# Side-chain requirements for a nanobody against *Phaeodactylibacter* phosphoribosylpyrophosphate synthetase

This site on *Phaeodactylibacter* phosphoribosylpyrophosphate synthetase poses a problem of solvation. Its hydrophobic side chains lie among carboxylates and other polar groups, so a binder must compensate for the water it displaces.

Target sequence: MRHFDNLVEATQTLKKEGYAHEFTLKRDRIYCEDLNKAFTPDHFEVEQVLHFEGADSSPDTRSTLFLIKTDSNDNGTLIEEDGMYGTDNVSPQLLEKFKRHK

Starting nanobody (VHH): EVQLVESGGGLVQPGGSLRLSCAASGFTLGNYRMSWVRQAPGKGLEWIGRILLNGTTVYNPSLESLVTISRDNSKNTLYLQMNSLRAEDTATYYCARHFGRYIDDNDFNVAYWGQGTTVTVSS

Backbone model:
């Protein structure tokens, strides 16, 4: 069970623990900019979910951190602000991968 | 109120080095993807590089050997170190905060811009 004081501590520590990549959401896949690689829902799993309050407490600054394991062992984190808001540009199949671990 | 204030610009000779600063207020800098962008006189915007939340940096390949992006979370400040400066590096330099999880890495999708700091590389 992982506990971090804030998002910055979490990302830095998790990077050292082997979650070295940062993923972003695309419509139907996650993308790793430093590898220039993308993973469809069939090729990754969400291992754990961590929740953080933003510095200004607005809904747009709350963060959810997802620990991602991929089929190619390119493991990392995906940080999502504001929970479920603004997910209407994401395919249902991709969204289901993240909702199951809330 | 979110604010980004760049500083450290000025006149520098070719071959010189310069470190630009971007002081952030109204938010925790390390919680967001941040970029440096520049605009040479009469030219469009040119992306320099991005620092991700986990500290990984990604650079414009044409500038990668000349620049280093870093941040100091205790000072809530982003930095751009530039080396071996050339006349073509004369520009106004901006720091930028990207949108949260909706930021498409291939889009120039910036939520907040700084005011800019001007660098002039001249003999």
């Amino acid at each position: 069970m992982r506990h971090f004081d804030n998002l910055v501590e979490a990302t830095q520590t998790l990077k050292k623990e082997g979650y070295a990549h940062e993923f972003t959401l695309k419509r139907d896949r996650i993308y790793c900019e430093d590898l220039n690689k993308a993973f469809t829902p069939d090729h990754f799993e969400v291992e754990q979910v961590l929740h953080f309050e933003g510095a200004d407490s607005s809904p747009d600054t709350r963060s959810t951190l997802f620990l991602i394991k991929t089929d190619s062992n390119d493991n990392g984190t995906l940080i999502e602000e504001d929970g479920m808001y603004g997910t209407d540009n994401v395919s249902p199949q991709l969204l289901e991968k993240f909702k199951r671990h809330k | 109120e979110v604010q980004l204030v760049e500083s450290g610009g000025g006149l520098v000779q070719p071959g010189g080095s310069l470190r630009l600063s971007c002081a952030a207020s109204g938010f925790t800098l390390g919680n967001y993807r941040m970029s440096w962008v520049r605009q040479a006189p009469g030219k469009g915007l040119e992306w320099i590089g991005r620092i991700l939340l986990n500290g990984t940096t990604v650079y414009n390949p044409s500038l990668e050997s000349l620049v280093t992006i870093s941040r100091d979370n205790s000072k809530n400040t982003l930095y751009l170190q530039m080396n071996s400066l050339r006349a073509e590096d004369t520009a106004t330099y901006y720091c930028a905060r990207h949108f949260g999880r909706y930021i498409d890495d291939n889009d120039f999708n910036v939520a907040y811009w700084g005011q800019g700091t001007t660098v002039t590389v001249s003999s």

All structures and outcomes here came from computation rather than measurement. Each variant was compared with the current lead, the best design up to that point. Residues are numbered sequentially along each chain, without an antibody numbering scheme.

## 1. G30F/R50K/D104W

Grafting G30F/R50K/D104W onto the starting design loosened its predicted grip. Binder Arg50 had formed a salt bridge with target Glu33, while binder Gly30 and Asp104 had only grazed target Val8 and Lys26, respectively. The variant could not be placed reliably, and the effects of a shorter cation and two new rings were inseparable.

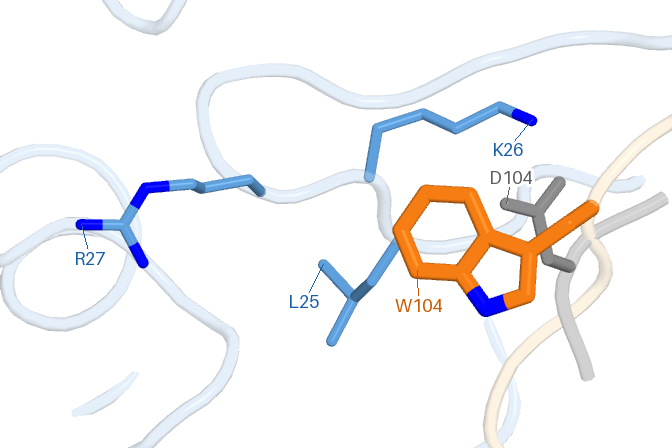
D104W (old side chain gray, new orange) is shown with target Leu25, Lys26 and Arg27 (blue). These views use one predicted model apiece and draw its polar contacts as dashes; the text counts only contacts that most of the models share.

## 2. G100S

Introducing G100S improved predicted binding, and the variant became the current lead. In CDR3, glycine had scarcely reached target Glu81, whereas serine rested against it. This apparently outweighed lost packing between binder Arg101 and target Glu80, and between binder Tyr102 and target Tyr85.

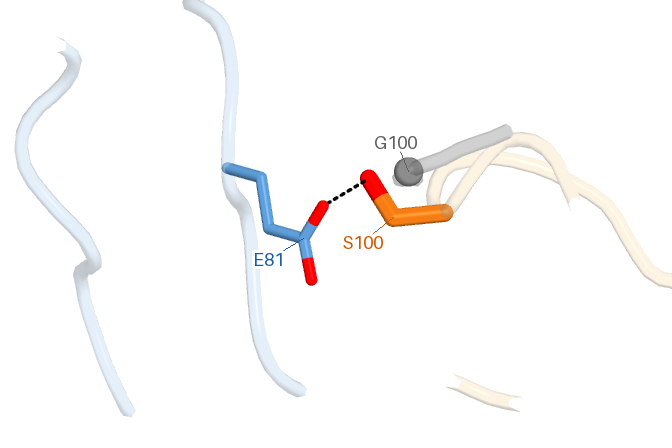
G100S is shown with target Glu81.

## 3. L53K

For predicted binding, L53K was severely detrimental. The CDR2 leucine had lain against target Glu22 and Ile79, with a backbone hydrogen bond to the former. Lysine yielded no dependable pose, perhaps because burying a charge beside the isoleucine was costly despite the neighbouring acids.

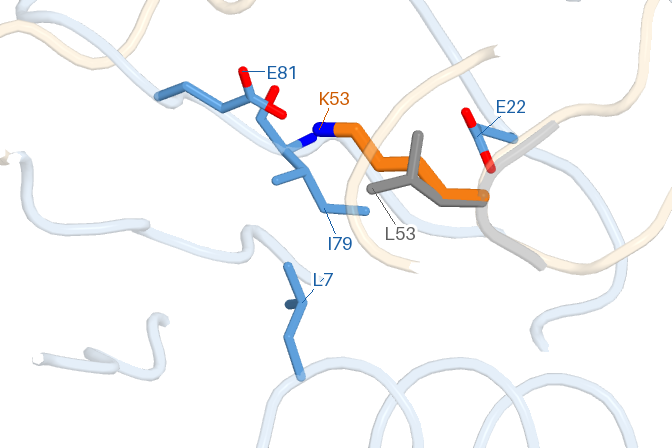
L53K is overlaid on the earlier pose with target Leu7, Glu22, Ile79 and Glu81.

## 4. L53V/T56N/I103Y

The L53V/T56N/I103Y variant's modelled engagement intensified, and all three substitutions were carried forward. Binder Val53 kept leucine's contacts and added target Leu7. Binder Asn56 retained threonine's hydrogen bond to target Lys15 and added bonds to target Asp34 and the Ala20 backbone. Binder Tyr103 met target Leu25, replacing isoleucine's contacts with Thr24 and Lys26. This comparison alone could not apportion the credit.

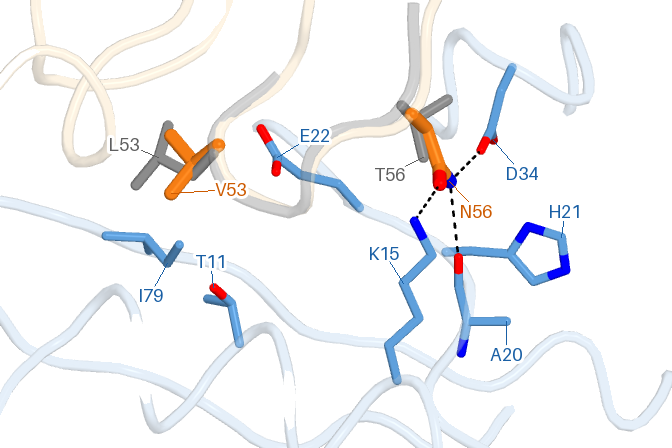
L53V and T56N are shown with target Lys15, Ala20, Glu22, Asp34 and Ile79.

## 5. Y102Q

The computed change in binding for Y102Q was a large decrease. In the current lead, this CDR3 tyrosine only brushed target Thr24 and Leu25, yet glutamine left no reliable pose. Such sparse contacts did not explain the loss.

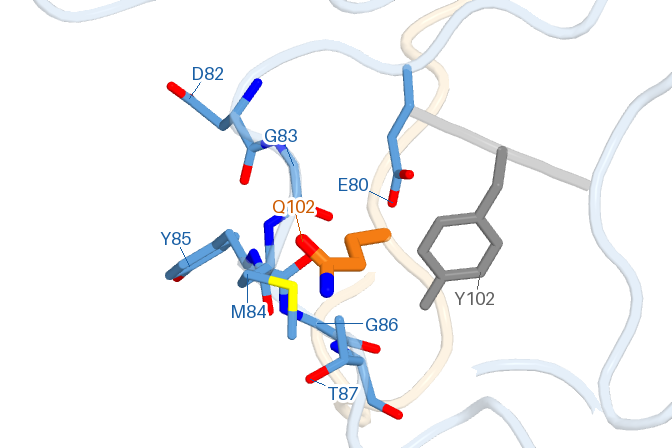
Y102Q is overlaid on the earlier pose with target Glu80, Tyr85 and Gly86.

## 6. N31K/V53Y/N54Q

As far as predicted binding went, N31K/V53Y/N54Q was strongly detrimental. Binder Lys31 gained a salt bridge to target Glu81, and binder Tyr53 hydrogen-bonded to target Thr77. However, binder Gln54 lacked asparagine's bond to the target Ala20 backbone, and binder Asn56 and Ser100 lost their bonds to target Asp34 and Glu81. The larger side chains may have disrupted a better-matched network.

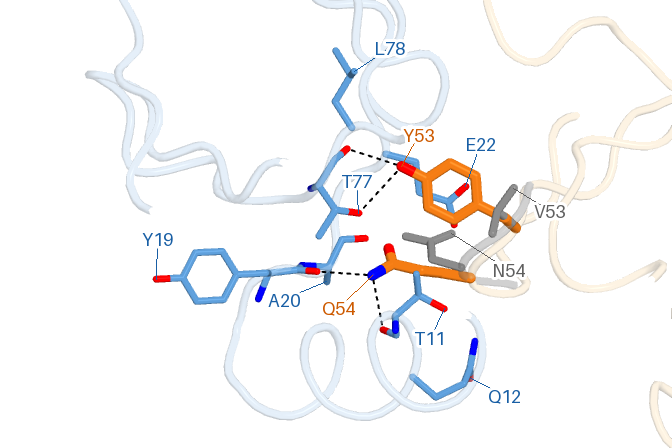
N54Q and V53Y are shown with target Thr11, Tyr19, Ala20, Glu22 and Thr77.

## 7. T28K/R33N/N56H

Grafting T28K/R33N/N56H onto the current lead greatly loosened its modelled grip. Binder Thr28 had hydrogen-bonded to target Asp56, and binder Asn56 to target Lys15, Ala20 and Asp34, while binder Arg33 had made only marginal contact. Broken hydrogen bonds were a plausible cause, but no trustworthy pose emerged to confirm it.

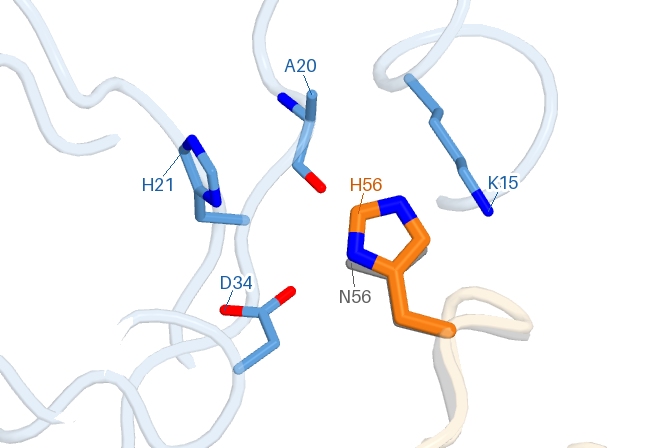
N56H is overlaid on the earlier pose with target Lys15, Ala20, His21 and Asp34.

## 8. N31D/Y102D/Y103E

Introducing N31D/Y102D/Y103E brought a steep decline in predicted binding. Binder Asn31 and Tyr103 had rested on target Leu7 and Leu25, and the variant's placement was uncertain. The added carboxylates were probably repelled by this acidic surface, although losing two aromatic rings may also have mattered.

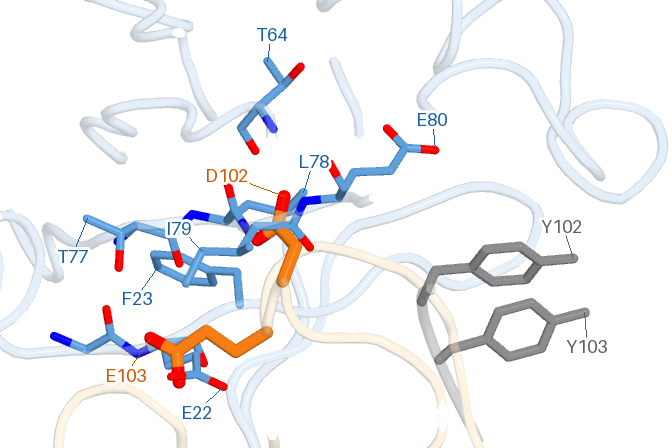
Y103E and Y102D are overlaid on the earlier pose with target Glu22, Phe23, Ile79 and Glu80.

## 9. G30H

For modelled binding, G30H was detrimental. In CDR1, histidine packed against target Val8, which glycine had hardly reached, while binder Tyr103 exchanged target Leu25 for Tyr31. Filling the space beside the helix may have disturbed the fit elsewhere.

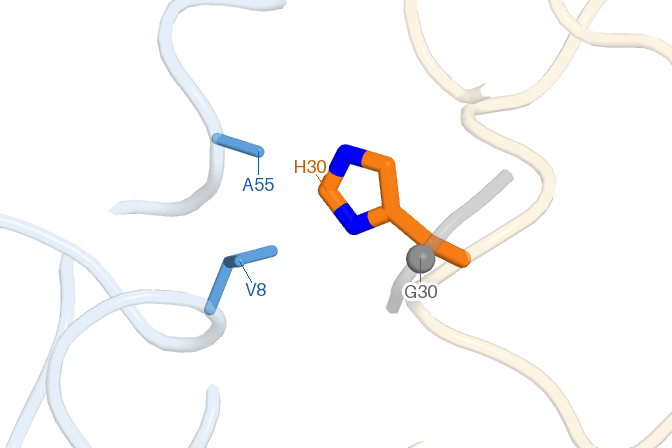
G30H is shown with target Val8 and Ala55.

## 10. N54T/N56T/F108L

The N54T/N56T/F108L variant's predicted engagement faded. Both binder asparagines had hydrogen-bonded to the target Ala20 backbone, and neither threonine did. Binder Thr56 only skimmed target Lys15 and Asp34. Binder position 108 made no persistent contact before or after, which pointed to CDR2 without excluding an indirect effect.

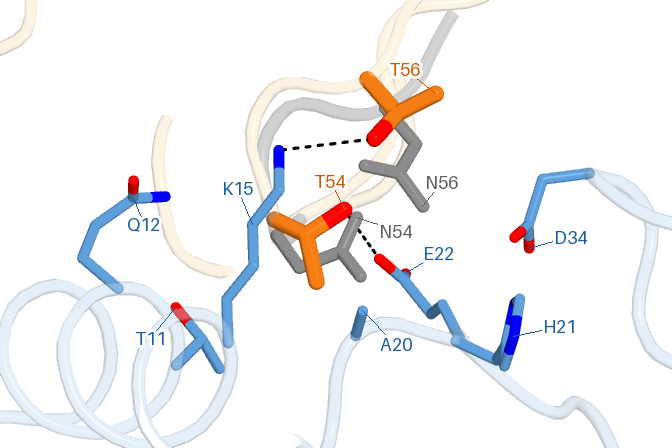
N54T and N56T are shown with target Lys15, Ala20, Glu22 and Asp34.

## 11. N31Q

The computed change in binding for N31Q was negligible, and asparagine was retained. Both amides lay against target Leu7, suggesting that this CDR1 position tolerated an extra methylene without profiting from it.

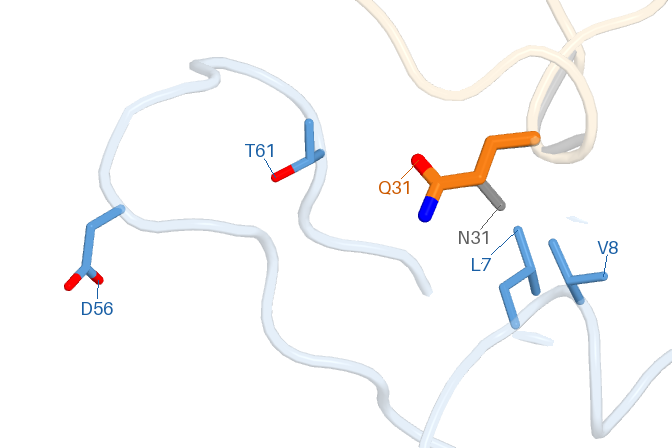
N31Q is shown with target Leu7, Val8, Asp56 and Thr61.

## 12. N56T

As far as predicted binding went, the reversion N56T was detrimental. Threonine kept the hydrogen bond to target Lys15 but lost those to target Asp34 and the Ala20 backbone. The pose shifted, and binder Arg101 replaced Ser100 against target Glu81. This supported a contribution from binder Asn56 to the gain in variant 4.

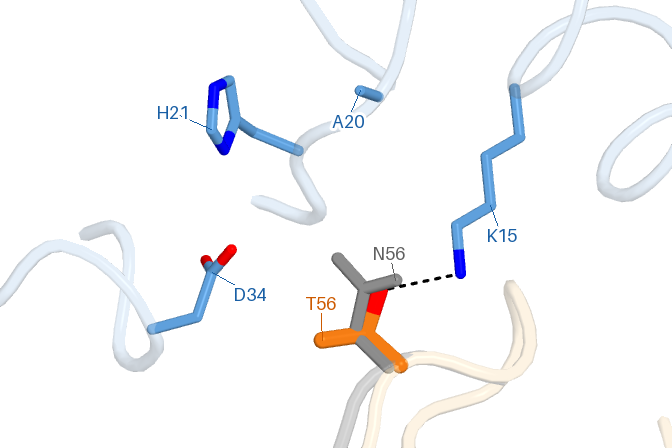
N56T is shown with target Lys15, Ala20, His21 and Asp34.

## 13. N54T

Grafting N54T onto the current lead weakened its predicted grip. Threonine traded asparagine's bond to the target Ala20 backbone for side-chain contacts with target Glu22. Losses elsewhere included the salt bridge from binder Asp105 to target Lys26. The shorter, branched side chain apparently could not reach the amide's partner.

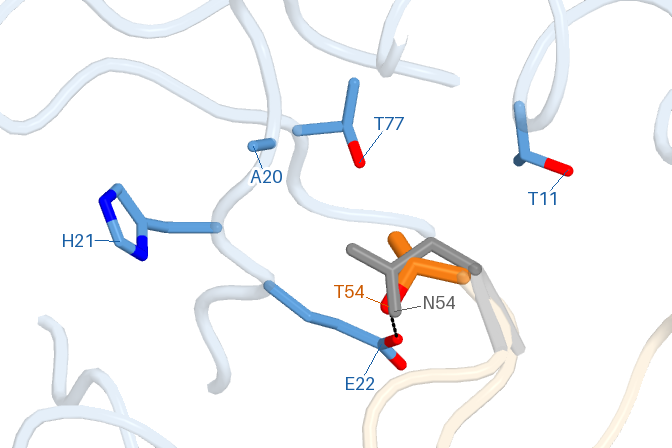
N54T is shown with target Thr11, Ala20, Glu22 and Thr77.

## 14. G26L/L52H/N56W

Introducing G26L/L52H/N56W produced a sharp decline in modelled binding. The backbone of binder Gly26 had bonded to target Ser57, and binder Leu52 had rested on target Glu22. No credible pose remained. Tryptophan probably could not reproduce the bonds of binder Asn56, although any of the substitutions could have contributed.

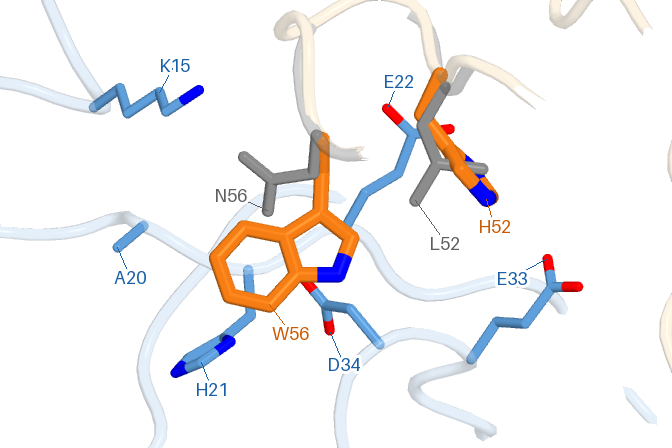
N56W and L52H are overlaid on the earlier pose with target Lys15, Ala20, Glu22, Glu33 and Asp34.

## 15. L52Y

For predicted binding, L52Y was detrimental. Tyrosine preserved leucine's packing against target Glu22 and added packing and a hydrogen bond with target Glu33. These richer CDR2 contacts did not account for the decline.

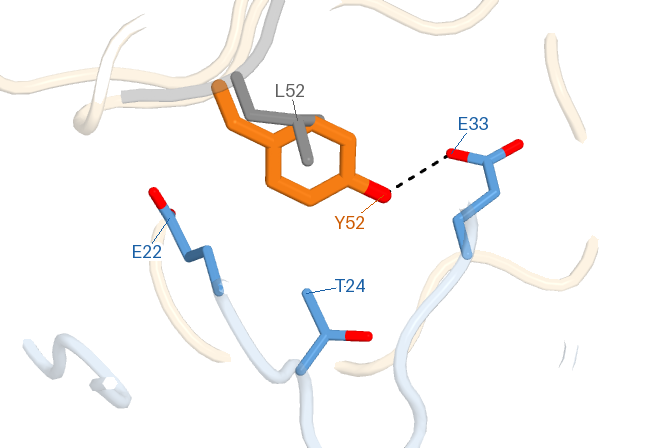
L52Y is shown with target Glu22, Thr24 and Glu33.

## 16. S100F

The S100F variant's predicted engagement intensified, making it the current lead. Phenylalanine gave up the hydrogen bond that serine had by then formed with target Glu81, but packed against both that residue and target Ile79. Covering nonpolar surface plausibly repaid the loss. Elsewhere, binder Glu1 and Gly26 gained backbone bonds to target Ser57, while binder Tyr103 and Asp105 lost contacts with target Leu25 and Lys26.

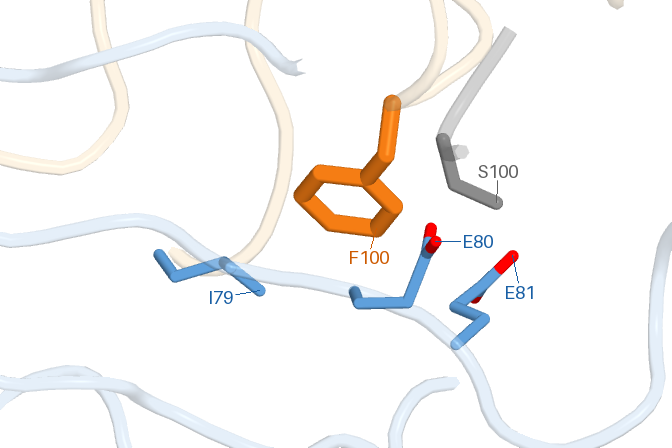
S100F is shown with target Ile79, Glu80 and Glu81.

## 17. N54Q

The computed change in binding for N54Q was a decrease, so asparagine stayed. Glutamine bonded to target Thr77 and the Tyr19 backbone instead of the Ala20 backbone, and binder Arg101 lost its packing against target Glu80. As with threonine, the side chain's reach appeared mismatched.

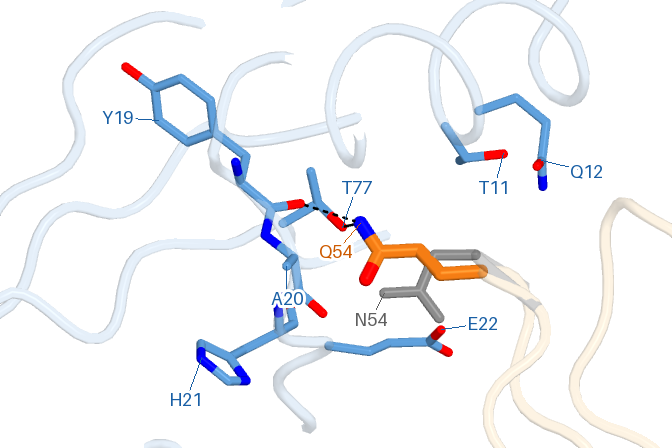
N54Q is shown with target Tyr19, Ala20, Glu22 and Thr77.

## What the target wants from a binder

The best design overall was variant 16, which carried L53V/T56N/G100F/I103Y relative to the start. It had a confidently modelled interface and was predicted to bind far better.

Final sequence: EVQLVESGGGLVQPGGSLRLSCAASGFTLGNYRMSWVRQAPGKGLEWIGRILVNGNTVYNPSLESLVTISRDNSKNTLYLQMNSLRAEDTATYYCARHFFRYYDDNDFNVAYWGQGTTVTVSS

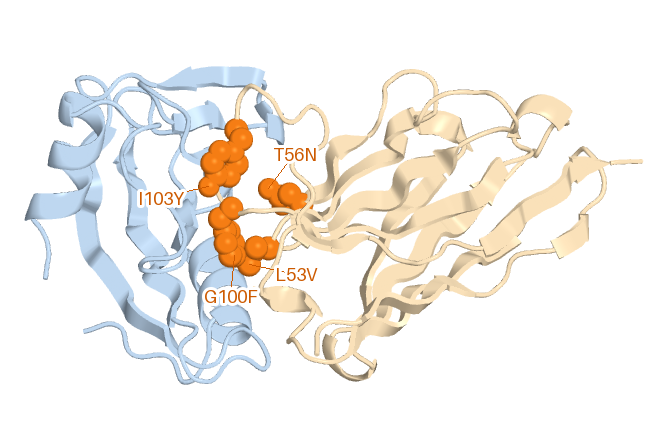
The final complex is shown with the target pale blue, the binder pale orange and side chains differing from the start as orange spheres.

The predictions favored an interface carried by CDR2 and CDR3. Asparagine suited binder positions 54 and 56, where both amides bonded to the target Ala20 backbone and the latter also engaged target Lys15 and Asp34. Around target Ile79, they favored an aliphatic residue at binder position 53 and phenylalanine at 100, while leucine was preferred to tyrosine at 52. Binder Arg50, Arg97 and Arg101 paired with target Glu33, Asp56 and Glu80, respectively, although none was varied alone. Binder Tyr102 was worth retaining, and position 31 accepted either amide.

The predictions disfavored lysine at binder position 53, bulk at 30, replacement of either CDR2 asparagine, and several acidic residues added together. Extra contacts alone were a poor guide, since several variants gained them and still lost predicted affinity.